# Side-chain changes in a minibinder against a polyhydroxyalkanoic acid system protein

The starting design is an 86-residue minibinder with two helices, the first of which lies across helices and strands of the target while the second meets a smaller helical patch. The target is a polyhydroxyalkanoic acid system family protein from a Planctomycetales bacterium, possibly a single domain of it. All structures and binding outcomes here are computer predictions, with nothing measured.

Target sequence: MQPISIDIHHSLGKEEARRRIDAGFDKIRQQLVGGLGIMFKLDHKWNADRLELQGSGLGQRLQGYIDVFADRVTIQLELPALLAAAADAIADKVKRQSQVLLEDRNK

Starting design: NEEEEEEEEEEEEEAERLEKVVIRIGRIFFVLMIVAAIGTQIVRRIFREAGEEGAEEARRRAKRVMKRMVERAFEALDELDEAEDN

In silico complex, binder last:
């Protein structure tokens, strides 16, 4: 497995950041209820300030973690070996998603 | 107090951006599961067709196919994200 680690900075404090992360995950689950969501399972649970993520379906498993701090959030994704050839592209995609939103609003 | 209201609006906008980033990263995670599932079948076929003599070339082809599949999946996500932002 090839881990990917990304930091997202914020100034919300730990409690508000956890609340927003939890809300975002609930929206993802609701968007995935139909369609392909039947064939794949995405589970999450909080362990203190860490959100543990597990995805499974069709013989594949992905795991990830989100650690919440007062001034940042750290996201770690563990990729299946099959995706290792694309690990750089995956890391770039996740990084661009966080940077595009921040750059569009910051000046 | 108007200065306090401005600070609350800035905090709410930052919180909304964090929530949006989490949603987009979650979609990437889900799409990667789909790509891995489909890619497993394609890679098995590549190695089955190559036999023992072609294993090194089959490995290089499998890597190129997986990279292209991920790139195409991400292009589809970009189009979806743009539609929701407008």
């Amino acid at each position: 497995m090839q881990p990917i680690s990304i930091d997202i900075h914020h100034s919300l404090g730990k409690e508000e950041a956890r609340r927003r992360i939890d809300a975002g995950f609930d929206k993802i689950r609701q968007q995935l209820v139909g369609g392909l969501g039947i064939m794949f399972k995405l589970d999450h649970k909080w362990n203190a300030d860490r959100l543990e993520l597990q995805g499974s379906g069709l013989g594949q498993r992905l795991q990830g973690y989100i650690d919440v701090f007062a001034d940042r959030v750290t996201i770690q994704l563990e990729l299946p070996a099959l995706l290792a050839a694309a690990a750089d592209a995956i890391a770039d995609k996740v990084k661009r998603q966080s940077q595009v939103l921040l750059e569009d609003r910051n000046k | 107090n108007e200065e306090e209201e401005e600070e609350e609006e800035e905090e709410e906008e930052e919180a909304e951006r964090l929530e949006k980033v989490v949603i987009r990263i979650g979609r990437i995670f889900f799409v990667l599961m789909i790509v891995a599932a489909i890619g497993t079948q394609i890679v098995r076929r590549i190695f089955r067709e190559a036999g023992e003599e072609g294993a090194e070339e089959a490995r290089r082809r499998a890597k190129r196919v997986m990279k292209r599949m991920v790139e195409r999946a991400f292009e589809a996500l970009d189009e979806l994200d743009e539609a929701e932002d407008n």

Binder Leu18, Ile25, Phe29, Phe30, Leu32 and Met33 form a hydrophobic stretch against the target. Salt bridges flank it, joining binder Glu19 to target Arg20 and Lys27, and binder Asp78 to target Lys93. Each candidate carries changes to the binder and is compared with the baseline, the best design so far, which is initially the starting design.

## 1. Glu12Asp + Val22Ile

Binder Glu12 forms a salt bridge with target Arg20 but lies near the like-charged target Glu16. Binder Val22 rests on target Ile21 and Gly24. The predicted effect is probably a wash, and the baseline stays. Asp12 makes no lasting contact, while Ile22 keeps the valine's partners. Losing an attraction and a repulsion together may cost little.

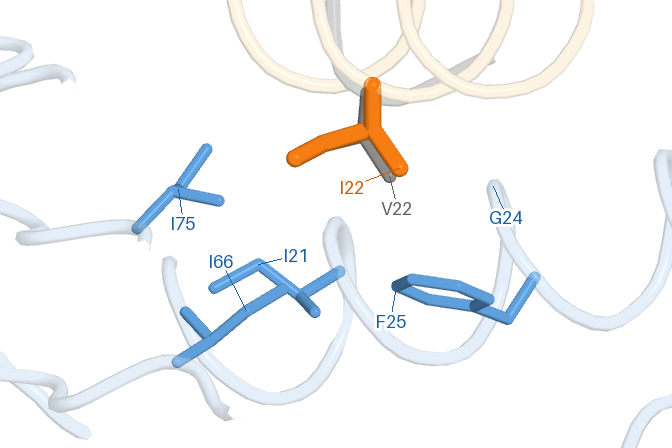
Val22Ile near target Ile21, Gly24 and Phe25, with the old side chain gray, the new one orange and target residues blue. Dashes in these pictures mark polar contacts in a single prediction; the description keeps to bonds found in a majority of the models.

## 2. Glu12Arg + Lys67Ser

These changes reverse the charge of binder Glu12, beside target Glu16 and Arg20, and shorten binder Lys67, which lies against target Ala85 and Ala86. Predicted binding resembles that of the baseline, which is kept. Neither new residue holds a steady contact, suggesting that both original side chains are dispensable.

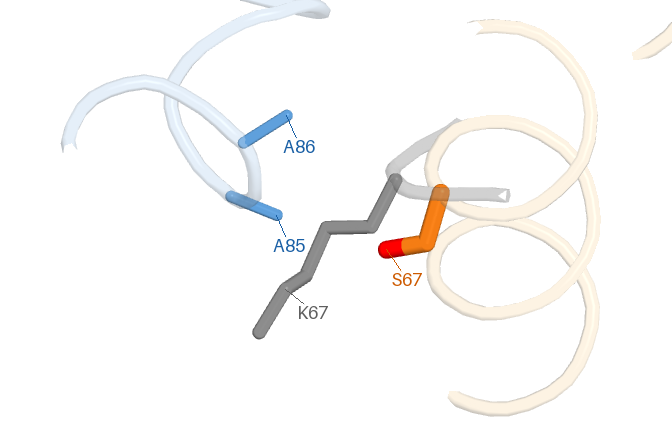
Lys67Ser beside target Ala85 and Ala86.

## 3. Glu16Asp + Glu19Gln

Binder Glu16 only grazes target Arg20, whereas binder Glu19 pairs with both Arg20 and Lys27. The candidate is expected to bind about as tightly as the baseline and is not adopted. Asp16 now forms a salt bridge with target Arg20, and Gln19 hydrogen-bonds to it. The new bridge may offset the charge lost at position 19.

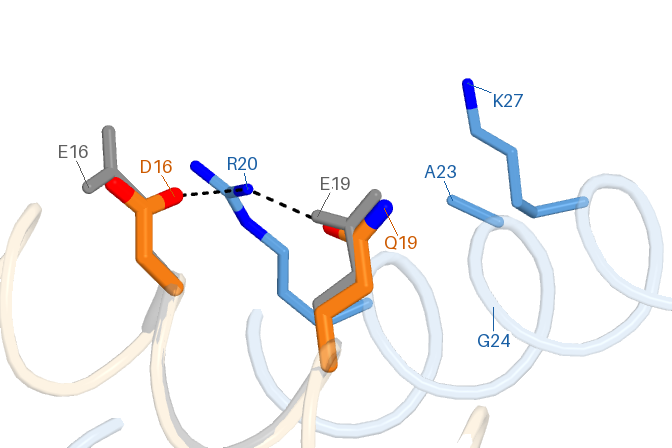
Glu16Asp and Glu19Gln near target Arg20, Ala23 and Lys27.

## 4. Val22Thr + Leu32Tyr

Binder Val22 touches target Ile21 and Gly24, and binder Leu32 sits against target Leu83 and Ile90. The prediction is a probable impairment, so the baseline stands. The candidate cannot be placed reliably, leaving its contacts unknown. Threonine brings a hydroxyl to a nonpolar contact, and tyrosine may be too bulky for the leucine's site; either could be responsible.

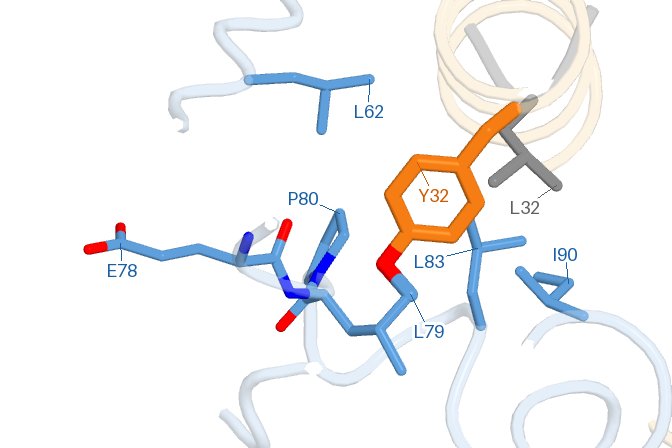
Leu32Tyr among target Leu62, Leu79, Leu83 and Ile90.

## 5. Glu19Asp + Ile25Arg

Binder Glu19 bridges target Arg20 and Lys27, while binder Ile25 nestles against target Ile75 and Val94. Predicted binding trails the baseline by a wide margin, and both changes are dropped. No dependable binding arrangement emerges. A long, charged arginine beside hydrophobic residues is the likelier cause, although the shorter reach of Asp19 could contribute.

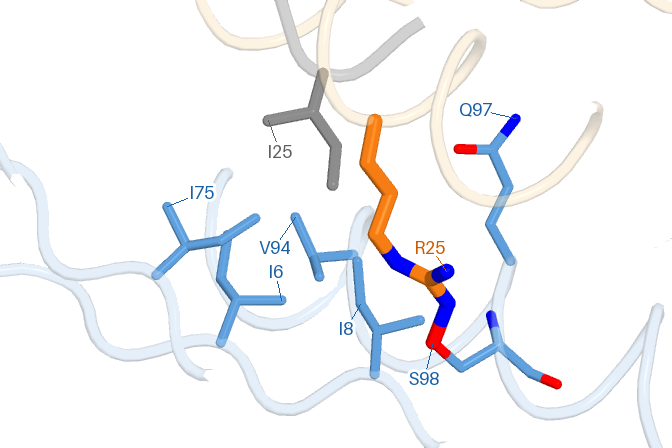
Ile25Arg near target Ile75, Val94, Gln97 and Ser98.

## 6. Arg24Gln + Ala36Ser

Binder Arg24 hydrogen-bonds to target Gln97 and leans on Leu101, and binder Ala36 touches target Gln60. Computed binding is essentially unchanged, as is the baseline. Gln24 only brushes target Gln97, while Ser36 gains a hydrogen bond to target Gln60. One polar contact may replace the other, or neither may matter much.

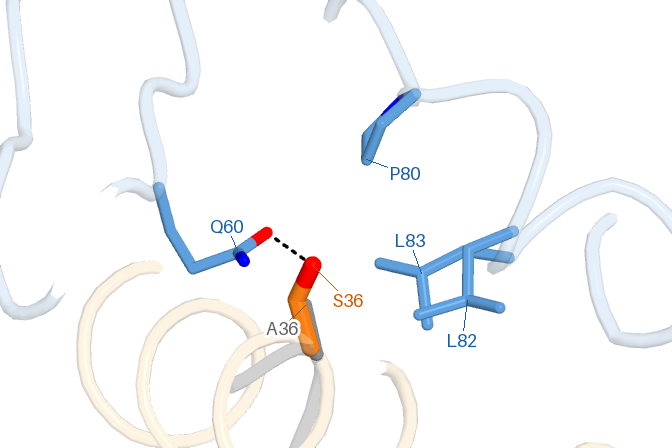
Ala36Ser near target Gln60, Pro80, Leu82 and Leu83.

## 7. Glu19Lys + Leu32Tyr

Binder Glu19, the partner of target Arg20 and Lys27, becomes positive, and binder Leu32, against target Leu83 and Ile90, becomes aromatic. A probable loss of binding is predicted, and the baseline is retained. The binder's placement is uncertain. Lys19 would face like charges, but Leu32Tyr also appears in candidate 4, which makes it the common suspect.

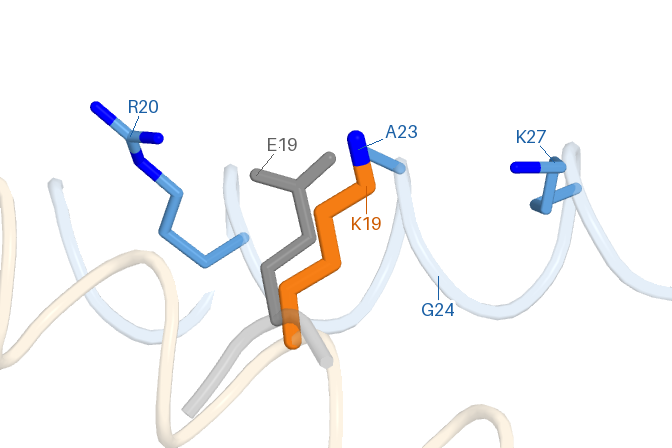
Glu19Lys facing target Arg20, Ala23, Gly24 and Lys27.

## 8. Leu32Arg + Ile34Val

Binder Leu32 contacts target Leu83 and Ile90, and binder Ile34 contacts target Phe40. Modelled binding falls below the baseline, so neither change is kept. Again the complex is too uncertain to yield contacts. Trimming isoleucine to valine is chemically mild, so the large, charged residue at the hydrophobic position 32 is the more plausible liability.

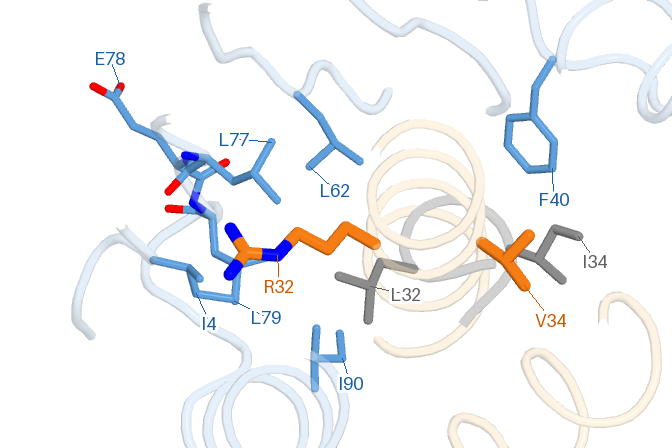
Leu32Arg and Ile34Val near target Phe40, Leu62, Leu79 and Ile90.

## 9. Glu12Gln + Arg27Tyr

Binder Glu12 pairs with target Arg20, and binder Arg27 hydrogen-bonds to target Gln31. The sequence is predicted to bind with much the same tightness, leaving the baseline in place. Gln12 makes only glancing contact with target Arg20. Tyr27 preserves the hydrogen bond to target Gln31 and also lies against it, so position 27 appears not to need a charge.

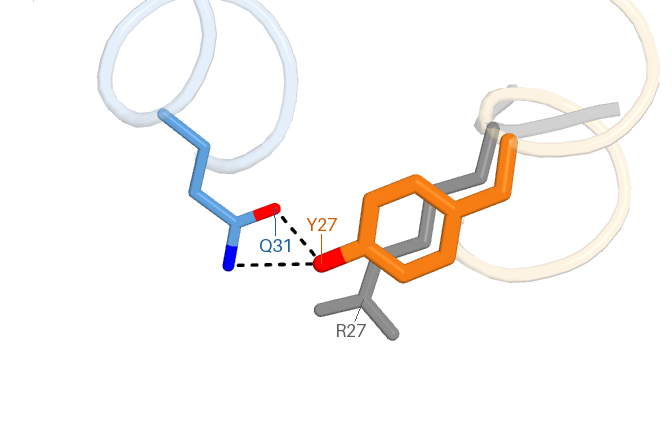
Arg27Tyr beside target Gln31.

## 10. Val70Ala + Asp81Glu

In the second helix, binder Val70 rests on target Ala86, and binder Asp81 scarcely reaches target Gln97. The prediction shows probably no net effect, and the baseline holds. Ala70 largely withdraws from target Ala86, binder Lys67 loses its contacts, and Glu81 only skims target Lys93 and Gln97. This part of the second helix seems to contribute little.

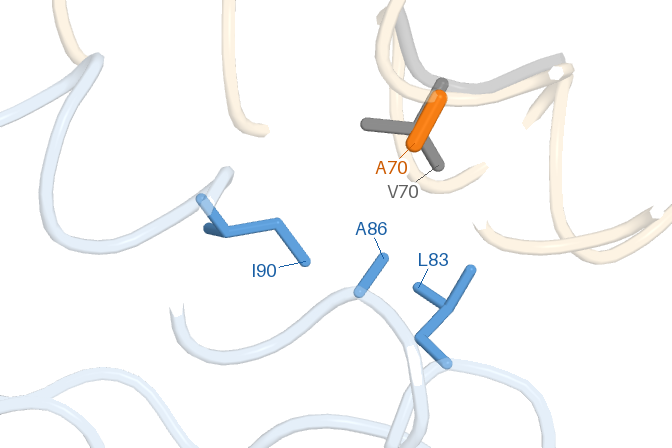
Val70Ala near target Leu83, Ala86 and Ile90.

## 11. Glu14Thr + Phe74Tyr

Binder Glu14 lies along the target loop from His10 to Leu12, hydrogen-bonding to Ser11. Binder Phe74 covers target Ile90 and Lys93. Predicted binding lags behind the baseline, and the candidate is set aside. With no trustworthy placement, contacts cannot explain the result. Threonine may miss the loop and suits a helix poorly, while the tyrosine hydroxyl may sit badly near target Ile90.

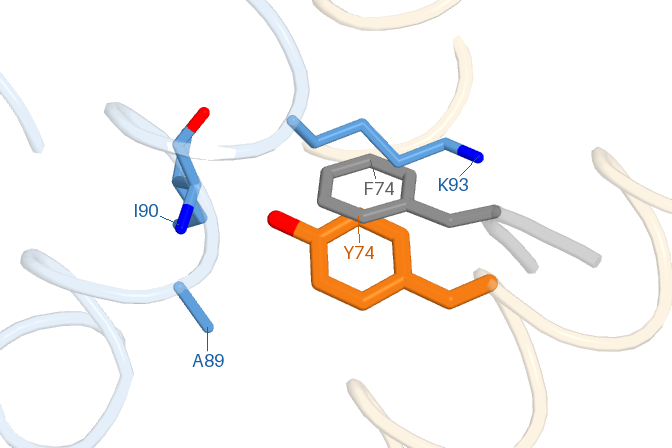
Phe74Tyr beside target Ala89, Ile90 and Lys93.

## 12. Glu14Ser + Ile25Asn

Binder Glu14 hydrogen-bonds to target Ser11, and binder Ile25 meets target Ile75 and Val94. The expected tightness of binding matches the baseline, which remains. Ser14 keeps only a faint touch on the loop, and Asn25 trades hydrophobic contact for a hydrogen bond to target Ser98.

Position 25 thus seems to accept a compact polar residue, which points to arginine's size or charge in candidate 5. The loop hydrogen bonds also look expendable, shifting some suspicion in candidate 11 toward Phe74Tyr.

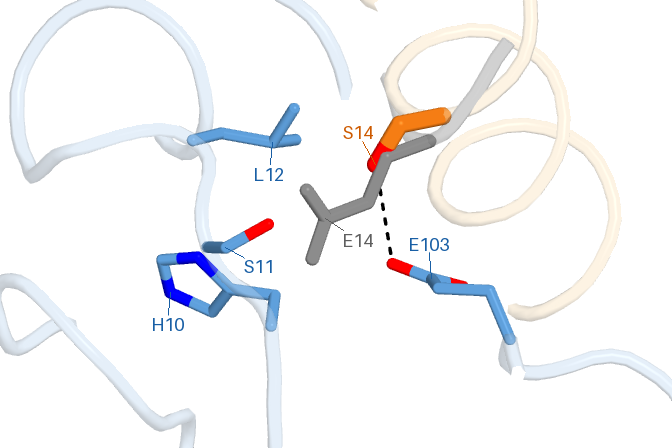
Glu14Ser beside target His10, Ser11 and Leu12.

## 13. Leu18Phe + Met33Leu

Binder Leu18 touches target Leu12 and Ala17, and binder Met33 lies over target Phe40, Gly55, Ser56 and Leu62. The prediction is a probable improvement, and this candidate becomes the baseline.

Phe18 keeps the leucine's partners and extends to target His10, Arg20, Ile21 and Val73. Leu33 keeps the methionine's partners and adds target Gln60 and Arg61. Binder Glu14 loses some contact with the loop. The ring probably fills spare room, and branched leucine may fit the strand surface more closely, but their contributions cannot be separated here.

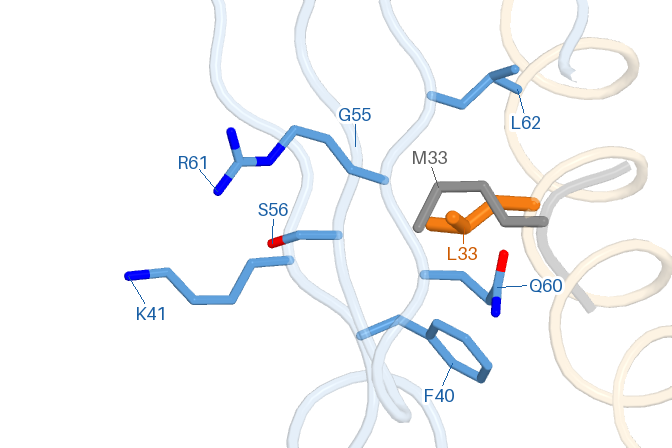
Met33Leu against target Phe40, Gly55, Ser56, Gln60, Arg61 and Leu62.

## 14. Phe18Leu + Phe30His

Binder Phe18, which reaches target Ile21 and Val73, reverts to leucine. Binder Phe30 sits among target Leu32, Leu36, Phe40 and Leu42. Computed binding falls short of the baseline, so both phenylalanines stay. Leu18 retreats to target Leu12 and Ala17, and His30 retains only target Leu32. Both sites lose hydrophobic contact, and polar histidine is probably a poor match for its oily surroundings.

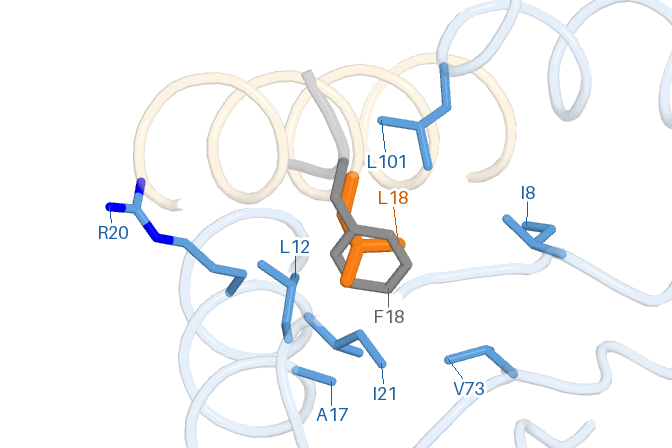
Phe18Leu among target Leu12, Ala17, Arg20, Ile21 and Val73.

## 15. Ile28Met + Leu32Phe

Binder Ile28 lies against target Lys93, Val94 and Gln97, and binder Leu32 against target Leu83 and Ile90. The candidate is predicted to bind more loosely, and the baseline is unchanged. Met28 loses target Gln97, while Phe32 reaches no new partners. Every larger residue tried at position 32 accompanies a predicted loss, even this nonpolar one. That suggests limited room, although no candidate changes this position alone.

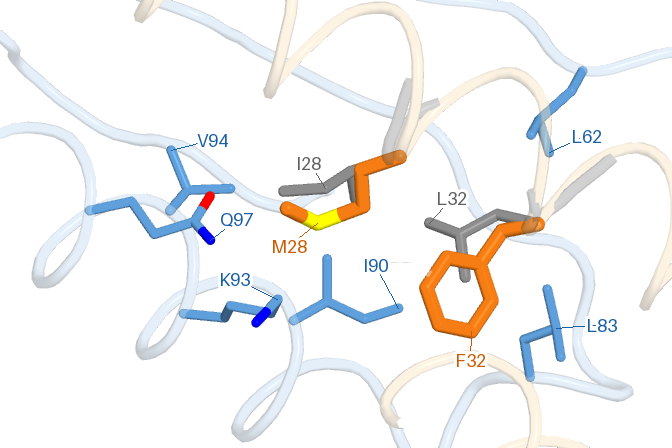
Ile28Met and Leu32Phe near target Leu83, Ile90, Lys93, Val94 and Gln97.

## 16. Phe18Leu + Ala36Gln

Binder Phe18 occupies the pocket lined by target Leu12, Ile21 and Val73, while binder Ala36 now has only slight contact with target Gln60 and Leu82. The predicted result is probably neutral, and the baseline is kept.

Leu18 again gives up the wider contacts. Gln36 hydrogen-bonds to target Gln60, a bond that binder Thr40 loses, and rests against target Pro80 and Leu82. A gain at position 36 may balance a loss at 18. Alternatively, the reversion costs little, which would implicate Phe30His in candidate 14.

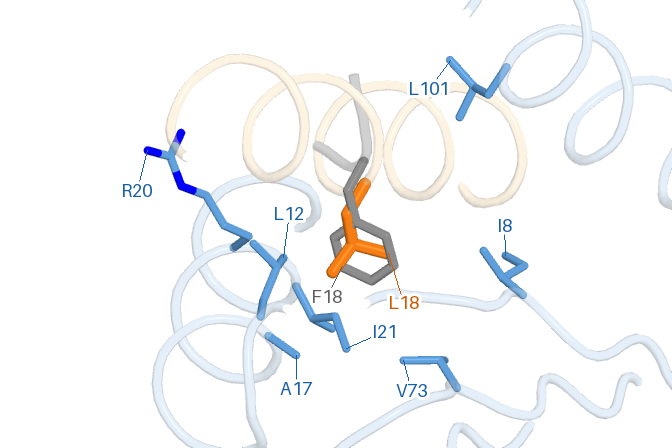
Phe18Leu near target Ile8, Leu12, Ile21, Val73 and Leu101.

## 17. Ile23Val + Ala36Gln

Binder Ile23 touches target Gly24, and binder Ala36 sits at the fringe of target Gln60 and Leu82. Predicted binding surpasses the baseline, and both changes are carried forward.

Val23 contacts target Gly24 and Lys27. Gln36 again takes over the hydrogen bond to target Gln60, this time lying against target Pro80 and Leu83. Its length probably lets it span a gap that alanine and serine leave open. The result fits the idea of offsetting effects in candidate 16, though Val23 may share the credit.

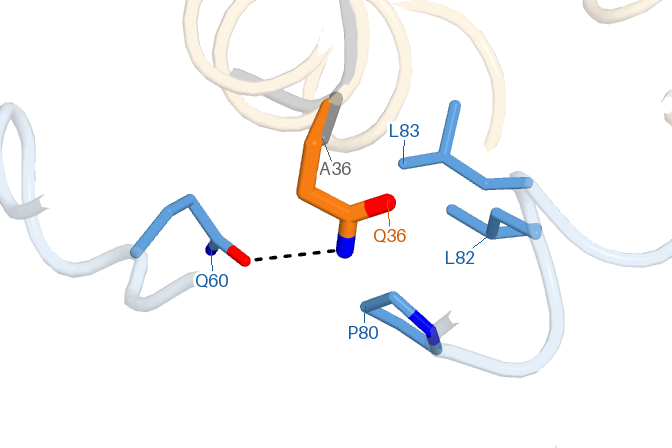
Ala36Gln near target Gln60, Pro80, Leu82 and Leu83.

## Final design

The best design is candidate 17, which differs from the start by Leu18Phe + Ile23Val + Met33Leu + Ala36Gln. Its interface is modelled with confidence, and its predicted binding is far better than that of the starting design.

Final sequence: NEEEEEEEEEEEEEAERFEKVVVRIGRIFFVLLIVQAIGTQIVRRIFREAGEEGAEEARRRAKRVMKRMVERAFEALDELDEAEDN

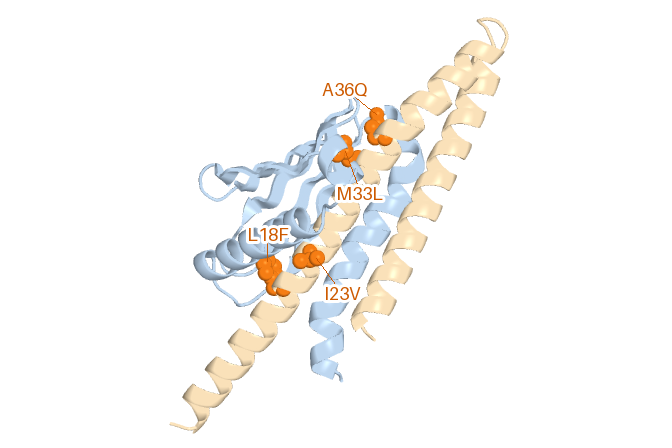
The final complex, with the target pale blue, the binder pale orange and side chains that differ from the start as orange spheres.

## What the predictions favor

The predictions favor a first helix with hydrophobic side chains sized to their sites. These include phenylalanine at binder position 18, reaching target Ile21 and Val73, and at position 30, beside target Leu32 and Phe40. Leucine suits position 32, against target Leu83 and Ile90, and position 33, over target Gly55 and Leu62. Binder Ile28 and Phe74 cover the target helix around Lys93, and binder Phe29 makes broad contact with the strands but is never varied.

At the edges, the favored design has a glutamine at binder position 36 that bonds to target Gln60, a small valine at 23, and an acidic residue near target Arg20. Binder positions 12, 24, 27, 67, 70 and 81 appear tolerant, and position 25 accepts isoleucine or asparagine.

The predictions argue most consistently against bulkier or charged residues at binder position 32. They also disfavor arginine at 25, whose candidate shows the largest loss, and more tentatively histidine at 30, tyrosine at 74 and lysine at 19. Because all changes come in pairs, each single-position preference remains an inference.